Antibody variants against a DUF2283 domain-containing protein

The starting design is an antibody Fv that sits against the strands and loops of a DUF2283 domain-containing protein from Desulfurococcaceae. All structures and mutation effects described here are computed, not measured.

Target sequence: MEKKYFIENLGNVWIEYDRQNDILYLHFTTEIGDADEEVLSEDGDVVFRLKEGRLISVMVLNFSEKIGGTII

Starting design: VH: EVQLVQSGAEVKKPGSSVKVSCKASGGNFLLSFISWVRQAPGQGLEWMGGIIPVIDKANYAQKFQGRVTITADESTSTAYMELSSLRSEDTAVYYCARSRLAGGGGAISWGQGTLVTVSS VL: NFMLTQPHSVSESPGKTVTISCTRSSGSFENYGAYWYQQRPGSAPTTVIYRNNERASGVPDRFSGSIDSSSNSASLTISGLKTEDEADYYCQSSDSPFTNWVFGGGTKLTVL

The two are predicted to dock like this:
Amino acid sequence: MEKKYFIENLGNVWIEYDRQNDILYLHFTTEIGDADEEVLSEDGDVVFRLKEGRLISVMVLNFSEKIGGTII
Amino acid sequence: EVQLVQSGAEVKKPGSSVKVSCKASGGNFLLSFISWVRQAPGQGLEWMGGIIPVIDKANYAQKFQGRVTITADESTSTAYMELSSLRSEDTAVYYCARSRLAGGGGAISWGQGTLVTVSS
Amino acid sequence: NFMLTQPHSVSESPGKTVTISCTRSSGSFENYGAYWYQQRPGSAPTTVIYRNNERASGVPDRFSGSIDSSSNSASLTISGLKTEDEADYYCQSSDSPFTNWVFGGGTKLTVL
């Protein structure tokens, strides 16, 4: 069954890359508060970070491997 | 919420190694950051390193790089810290601590501590 | 790389309010967060404040945390002070969620 998450405002999307741990963050809010729920995708590639049922960010794990090993 | 139970106290000779375990119950071990923090007698808290089990990635404090190895076993929800080339100044209580993956940067829960005594 | 500075000790009477300060030498507390731990003698630390102002589970509401951006400091405030609050208190912060955790030197709280 496909799960859908609510994003409050798509106008506030921004990207953060943790080079040391190879994690790409996609943030959907301007304020980075603590998530109250974390959900691992079925394939293990992505963590969905939720606050009060709203998707506040996504963590893409092992990001460099997903784009073919080339990092800018 | 998450309970962390550590292995028992150890007495070691200089030059040997010690491996301390930290078993997590409750919560989601895979979506955690498990840190190791030590406290020498009468001293403050000192971060040694931590592991992100979901990506099997350990990060170490510079002071301990080369002497510490941190690992995780998802099947038993257990993290391990191994400190090698022990010296008398490594005598301390060793704590594991858990952070939520999304809210990393500090501990939400702590293990009970493991006393490691290094003496001749 | 950075340091966290706490007073070595503070004391106050039961029923009063005490504030323990923690100053970060570089980098903003707003970007990295401040965490507070209580440690009674002979016991493991326990989390009191998680990321600036969130009380950990079971922590009374008389404990509160705050950040002051202008002085780059964090504060733990304990109102209605009780003798059971006598403990060591550590602030902690980091340069990222997964590395370089730095603890303050600790503050001994005495309730007289």
């Amino acid at each position: 069954m496909e799960k859908k998450y609510f994003i409050e405002n798509l106008g506030n999307v921004w990207i953060e890359y943790d080079r040391q741990n190879d994690i790409l963050y996609l943030h959907f809010t301007t304020e980075i508060g603590d998530a109250d729920e974390e959900v691992l995708s079925e394939d293990g590639d992505v963590v969905f970070r939720l606050k009060e049922g709203r998707l506040i960010s996504v963590m893409v794990l092992n990001f460099s491997e997903k784009i073919g090993g080339t990092i800018i | 919420e998450v309970q962390l139970v550590q292995s028992g106290a150890e007495v070691k000779k200089p030059g040997s190694s010690v491996k301390v375990s930290c078993k997590a119950s409750g919560g989601n071990f895979l979506l955690s950051f498990i840190s190791w923090v030590r406290q020498a007698p009468g001293q403050g808290l000192e971060w040694m390193g931590g592991i992100i089990p979901v990506i099997d990635k350990a990060n170490y404090a510079q002071k301990f790089q080369g002497r510490v190895t941190i690992t995780a076993d998802e099947s038993t929800s257990t993290a391990y810290m191994e400190l090698s080339s022990l010296r008398s100044e490594d005598t301390a209580v060793y704590y594991c601590a858990r952070s939520r993956l999304a809210g990393g940067g500090g501990a939400i829960s702590w293990g009970q501590g493991t006393l490691v005594t290094v003496s001749s | 790389n950075f340091m966290l500075t706490q007073p070595h000790s503070v004391s106050e009477s039961p029923g009063k309010t005490v504030t323990i300060s923690c100053t970060r030498s570089s980098g903003s507390f707003e970007n990295y967060g401040a965490y507070w731990y209580q440690q009674r003698p002979g016991s493991a630390p326990t989390t009191v404040i998680y990321r600036n102002n969130e009380r950990a589970s079971g922590v009374p509401d008389r404990f509160s945390g705050s950040i002051d951006s202008s002085s780059n400091s964090a504060s733990l405030t304990i109102s209605g002070l009780k003798t059971e609050d006598e403990a060591d208190y550590y602030c902690q912060s980091s340069d990222s969620p997964f590395t370089n955790w730095v603890f303050g030197g600790g503050t001994k709280l005495t309730v007289l």

H: and L: mark the antibody's heavy and light chains, unprefixed residues belong to the target, and numbering is sequential along each chain.

The heavy chain dominates the starting interface. H:Leu31, H:Val54, H:Ile55 and H:Leu101 cover a hydrophobic patch that includes Ile23, Leu40, Met59 and Leu61. H:Asn59 hydrogen-bonds to Gln20 and Asn21, and the H:Ala102 backbone to Glu38 and Arg49. Each candidate is built on and compared with the baseline, the best design so far.

What do H:L30I, H:L31R and H:R100K do to predicted binding, given that H:Leu30 grazes Leu40, H:Leu31 rests on Glu38, Val39 and Leu40, and H:Arg100 brushes Ala35 and Glu38? It becomes far weaker. No reliable pose emerges, but placing a charge where leucine covered nonpolar surface is a plausible cause.

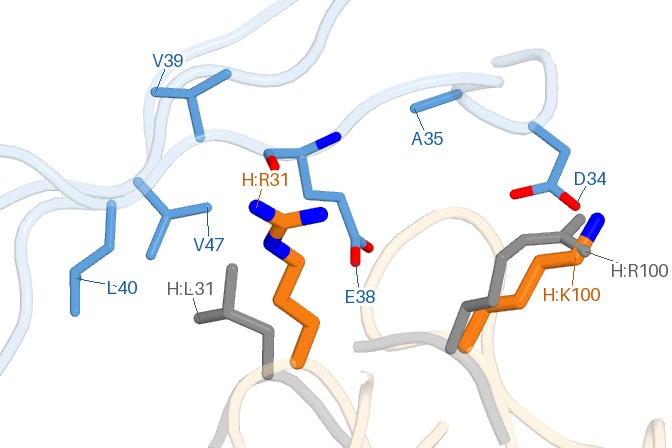
H:L31R and H:R100K, laid onto the baseline pose near Glu38, Val39 and Leu40, with old side chains gray, new ones orange and target residues blue. In every panel, a dashed line is a polar contact in that particular model; the description keeps to bonds found in a majority of the models.

Does a candidate with H:N59S and H:A102Q, altering the hydrogen-bond partners of Gln20, Asn21, Glu38 and Arg49, retain, exceed or fall short of the baseline's modelled binding? It falls short. Serine seems too short to reach Gln20 and Asn21. Glutamine meets Ile32 and bonds to Arg49, but alanine's backbone bonds disappear. Either loss could be responsible.

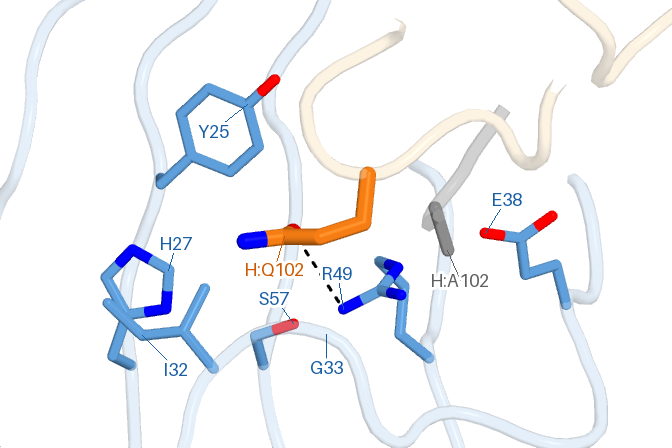
H:A102Q near Ile32, Glu38 and Arg49.

Is it true that H:K57E and H:G103D cost predicted binding, when the lysine only skims Gln20 and Asn21 and the glycine has no lasting contact? Yes, the model loses binding. The glutamate grazes Asn21 and the aspartate grazes Asp34, suggesting that added negative charge suits this acidic surface poorly.

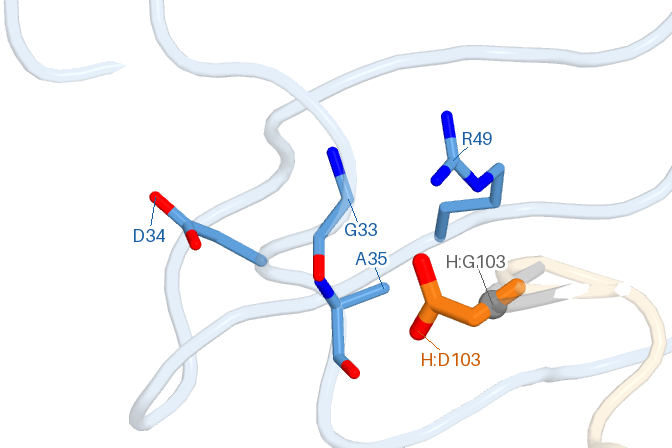
H:G103D near Gly33, Asp34 and Ala35.

Do H:L31V and H:R100K, replacing the leucine over Glu38, Val39 and Leu40 and the arginine near Ala35, reduce computed affinity? No, it stays about the same, and the baseline stands. Valine still covers Glu38 and Leu40, while lysine bonds to the Ala35 backbone. Both preserve the original chemistry, which also makes H:R100K a less likely cause of the first candidate's drop.

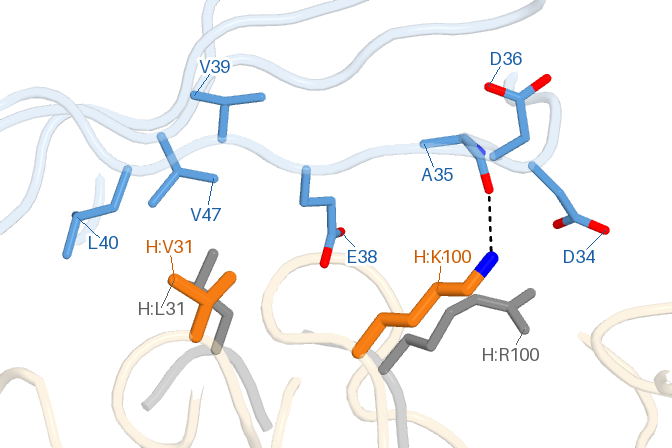
H:L31V and H:R100K near Ala35, Glu38 and Leu40.

H:Ile55 lies against Ile23 and Leu61, H:Lys57 skims Gln20 and Asn21, and L:Phe98 lightly meets Asp18, Asn21, Ile23 and Tyr25. Can H:I55Q, H:K57E and L:F98V be regarded as beneficial? No, they are predicted to be detrimental. The pose is uncertain, though a polar glutamine and a smaller valine may leave hydrophobic surface poorly covered.

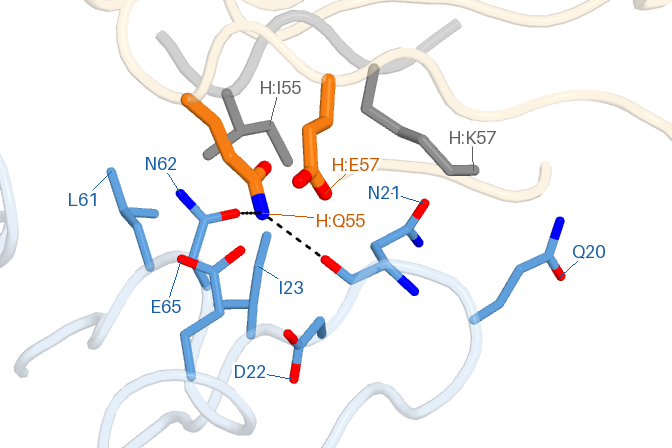
H:I55Q and H:K57E near Asn21, Ile23 and Leu61.

Which way does predicted binding move with H:G104L and L:S96T, at two positions with no stable target contact? Upward, and both mutations enter the baseline. Leucine nestles against Ile32, Gly33 and Arg49, and its backbone bonds to Asp34. H:Arg100 gains a salt bridge to Glu38 as H:Ala102 loses its bond there. The threonine makes no steady contact, so leucine's packing is the likelier explanation, although neither mutation is tested alone.

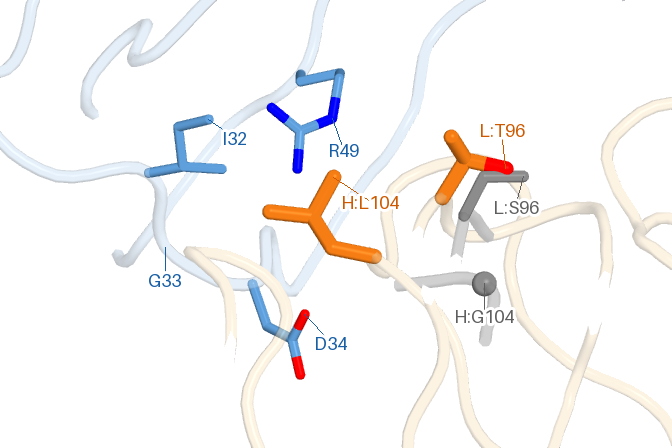
H:G104L and L:S96T, shown with Ile32, Gly33, Asp34 and Arg49.

H:Lys57 still skims Gln20 and Asn21, H:Ala102 now fits against Ala35 and Glu38 while bonding to Ala35 and Arg49, and L:Glu54 pairs with the target's Lys51. What consequence do H:K57H, H:A102W and L:E54W have? Predicted binding becomes much weaker. Histidine engages Gln20 and Asn21, H:Trp102 meets Ala35, Glu38 and Arg49, and L:Trp54 leans on Asp34. These contacts apparently cannot make up for the lost backbone bonds and salt bridge.

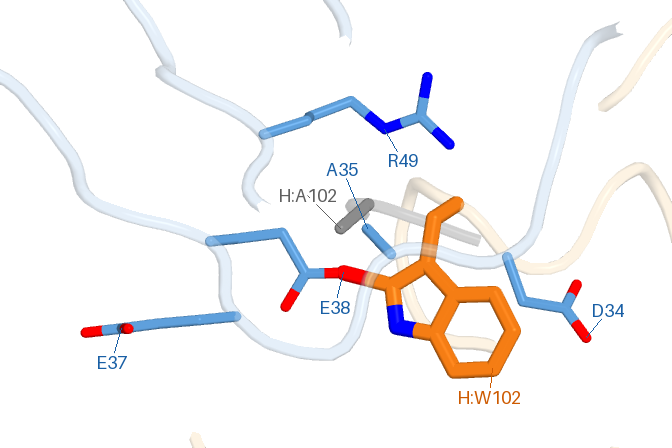
H:A102W near Ala35, Glu38 and Arg49.

H:Ile52 rests on Asn21, H:Arg100 holds Glu38 and the Asp36 backbone, and H:Ala102 bonds to Ala35 and Arg49. Does a candidate with H:I52T, H:R100H and H:A102R match, exceed or fall short of the baseline? Its computed binding falls short. Threonine loses Asn21, histidine hydrogen-bonds to Ala35 and Glu38, and the new arginine reaches Glu16, Tyr25, Ile32 and Arg49. Giving up the Glu38 salt bridge and alanine's backbone bonds may outweigh these additions.

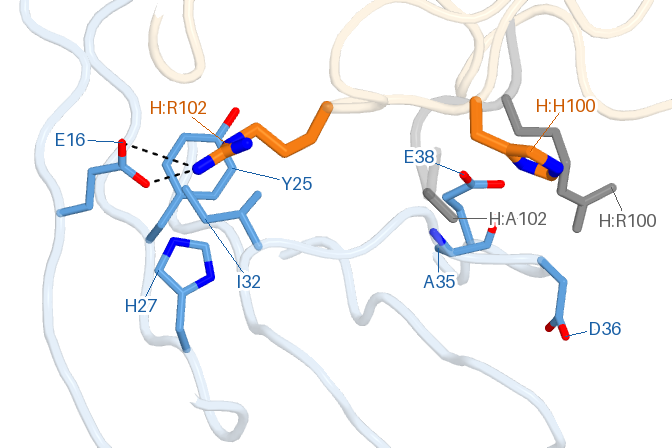
H:A102R and H:R100H near Glu16, Tyr25 and Glu38, with the old binder laid onto the new pose.

Is it true that L:E30G, removing a glutamate with no settled target contact, costs binding? No, predicted binding is retained, and the mutation is not kept. Glycine makes no contact either, so this side chain probably contributes little.

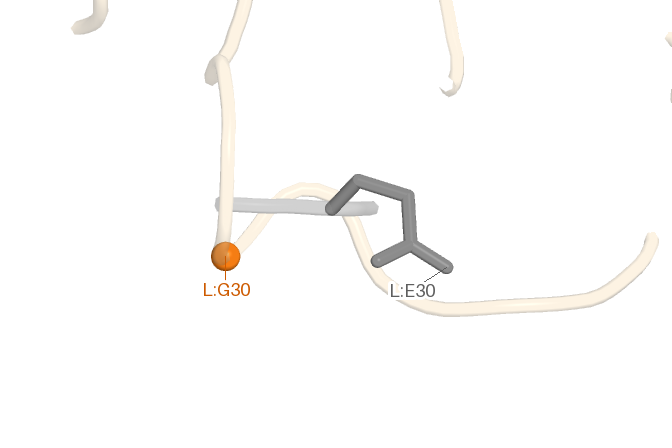
L:E30G, with no target residue close enough to draw.

Do H:I52N, H:R98Y and L:Y32N reduce modelled affinity, given that H:Ile52 rests on Asn21, H:Arg98 has no steady target partner and L:Tyr32 hydrogen-bonds to Glu16? Yes, sharply. H:Asn52 only brushes Asn21, and the Glu16 bond is gone. Both losses may matter, while H:Tyr98, still off the target, might disturb the base of CDR-H3.

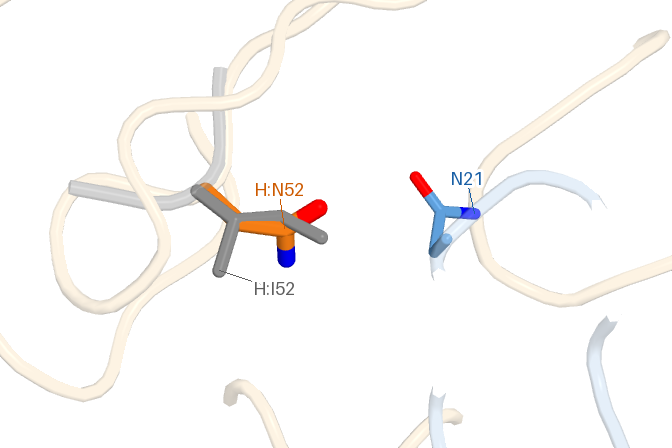
H:I52N beside Asn21.

Can L:N31R, replacing an asparagine that lies against Ile32, be counted as beneficial? No, it is predicted to be inconsequential, and the baseline stays. Arginine forms a salt bridge with Glu16 instead, apparently an even trade.

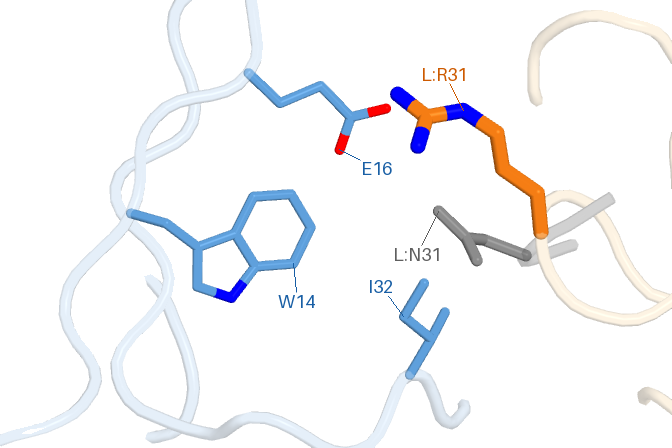
L:N31R near Trp14, Glu16 and Ile32.

In which direction does computed binding move with H:I108E, at a CDR-H3 position that stays off the target? Upward, and this becomes the baseline. Glutamate makes no direct contact either. Elsewhere, H:Ala102 regains its backbone bond to Glu38 and L:Arg51 forms a salt bridge with Asp34, while H:Arg100 shifts from the Asp36 backbone to that of Ala35. Salt bridges to Glu38 and Lys51 are lost. The loop may settle differently, but these mixed changes do not clearly explain the gain.

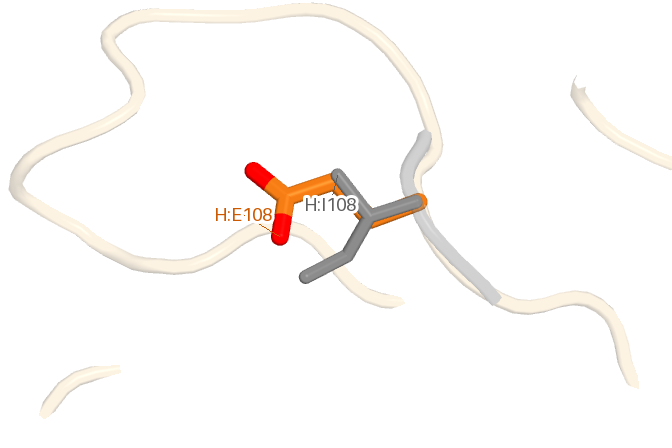
H:I108E, with no target residue near enough to show.

H:Arg100 bonds to Ala35 and touches Glu38, L:Tyr32 bonds to Glu16 and touches Ile32, and L:Phe98 grazes the surface around Ile23 and Tyr25. What follows from H:R100Y, L:Y32W and L:F98W? Binding is predicted to be far weaker. H:Tyr100 keeps only the Glu38 packing, L:Trp32 disengages, and L:Trp98 bonds to Tyr25, while H:Leu104 loses Tyr25 and Arg49. The larger rings may disrupt a close fit.

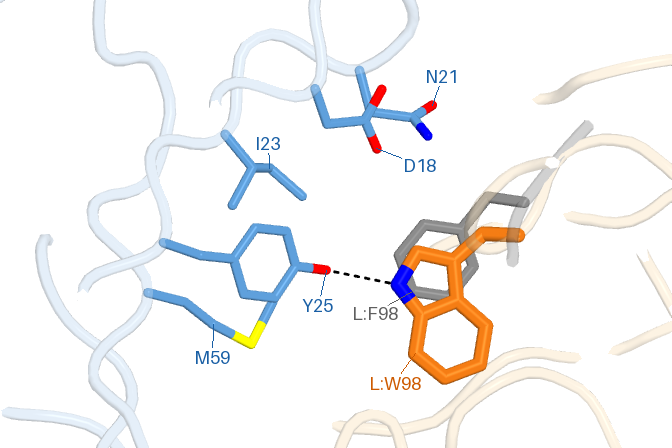
L:F98W near Ile23, Tyr25 and Met59.

H:Pro53 has no steady contact, while L:Glu30 and L:Glu54 sit near the like charges of Glu31 and Asp34, respectively. Does a candidate with H:P53V, L:E30D and L:E54K retain, exceed or fall short of the baseline's predicted binding? It exceeds it, and all three are carried forward. Lysine lies against Asp34, while the valine and aspartate stay clear of the target. L:Phe98 settles onto Met59, and H:Ile55 leaves Ile23. Relief of charge repulsion is a reasonable explanation, though no mutation is isolated.

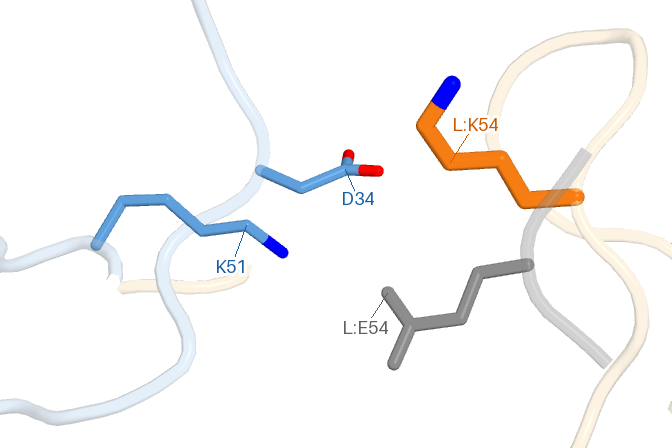
L:E54K near the target's Asp34 and Lys51.

H:Asn59 bonds to Gln20 and Asn21, H:Leu101 covers Met59, and H:Leu104 now sits on Tyr25, Arg49 and Met59. Is it true that H:N59H, H:L101K and H:L104Y cost binding? Yes, the predicted loss is large. With no dependable pose the cause is uncertain, but lysine may bury a charge, tyrosine may crowd its site, and histidine may miss asparagine's bonds.

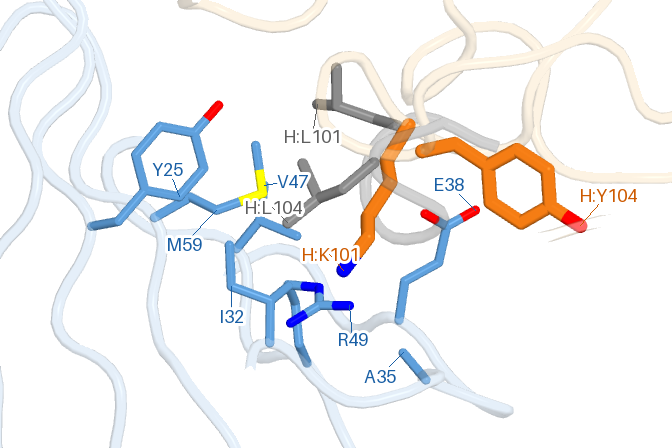
H:L101K and H:L104Y, laid onto the baseline pose near Tyr25, Arg49 and Met59.

The best design overall carries H:P53V, H:G104L, H:I108E, L:E30D, L:E54K and L:S96T. It is predicted to bind far better than the start, with a confidently modelled interface.

Final design: VH: EVQLVQSGAEVKKPGSSVKVSCKASGGNFLLSFISWVRQAPGQGLEWMGGIIVVIDKANYAQKFQGRVTITADESTSTAYMELSSLRSEDTAVYYCARSRLAGLGGAESWGQGTLVTVSS VL: NFMLTQPHSVSESPGKTVTISCTRSSGSFDNYGAYWYQQRPGSAPTTVIYRNNKRASGVPDRFSGSIDSSSNSASLTISGLKTEDEADYYCQSSDTPFTNWVFGGGTKLTVL

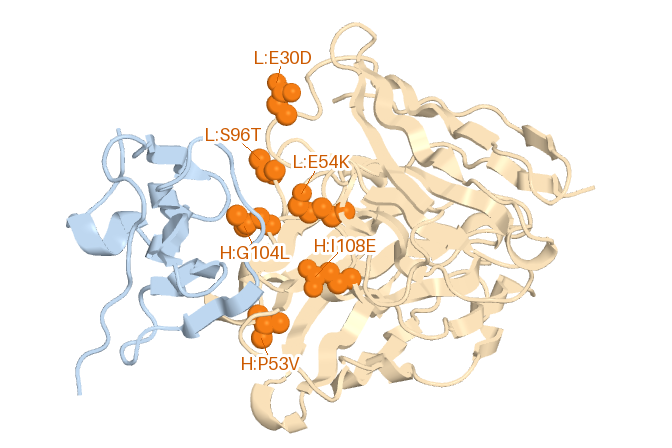
The whole final complex, with the target pale blue, the binder pale orange and side chains that differ from the start as orange spheres.

What does this target want from a binder? The predictions favor aliphatic side chains over its strands: H:Leu31, H:Val54 and H:Ile55 across Leu40 and Leu61, H:Leu101 on Met59, and H:Leu104 on Tyr25, Arg49 and Met59. Valine appears tolerable in place of H:Leu31, and L:Phe98 adds cover over Ile23 and Met59. They also favor a small H:Ala102, whose backbone bonds to Glu38 and Arg49. Around this core, H:Ile52 rests on Asn21, and hydrogen bonds link H:Asn59 to Gln20 and Asn21, H:Arg100 (or lysine) to Ala35, and L:Tyr32 to Glu16. Basic L:Arg51 and L:Lys54 suit the Asp34 loop, while H:Glu108 seems to help indirectly.

The predictions disfavor acids near Asp34, charged or polar residues on the hydrophobic patch, bulky replacements for H:Ala102, and loss of the surrounding hydrogen bonds. These cautions come from mutations made in combination, so each remains an inference.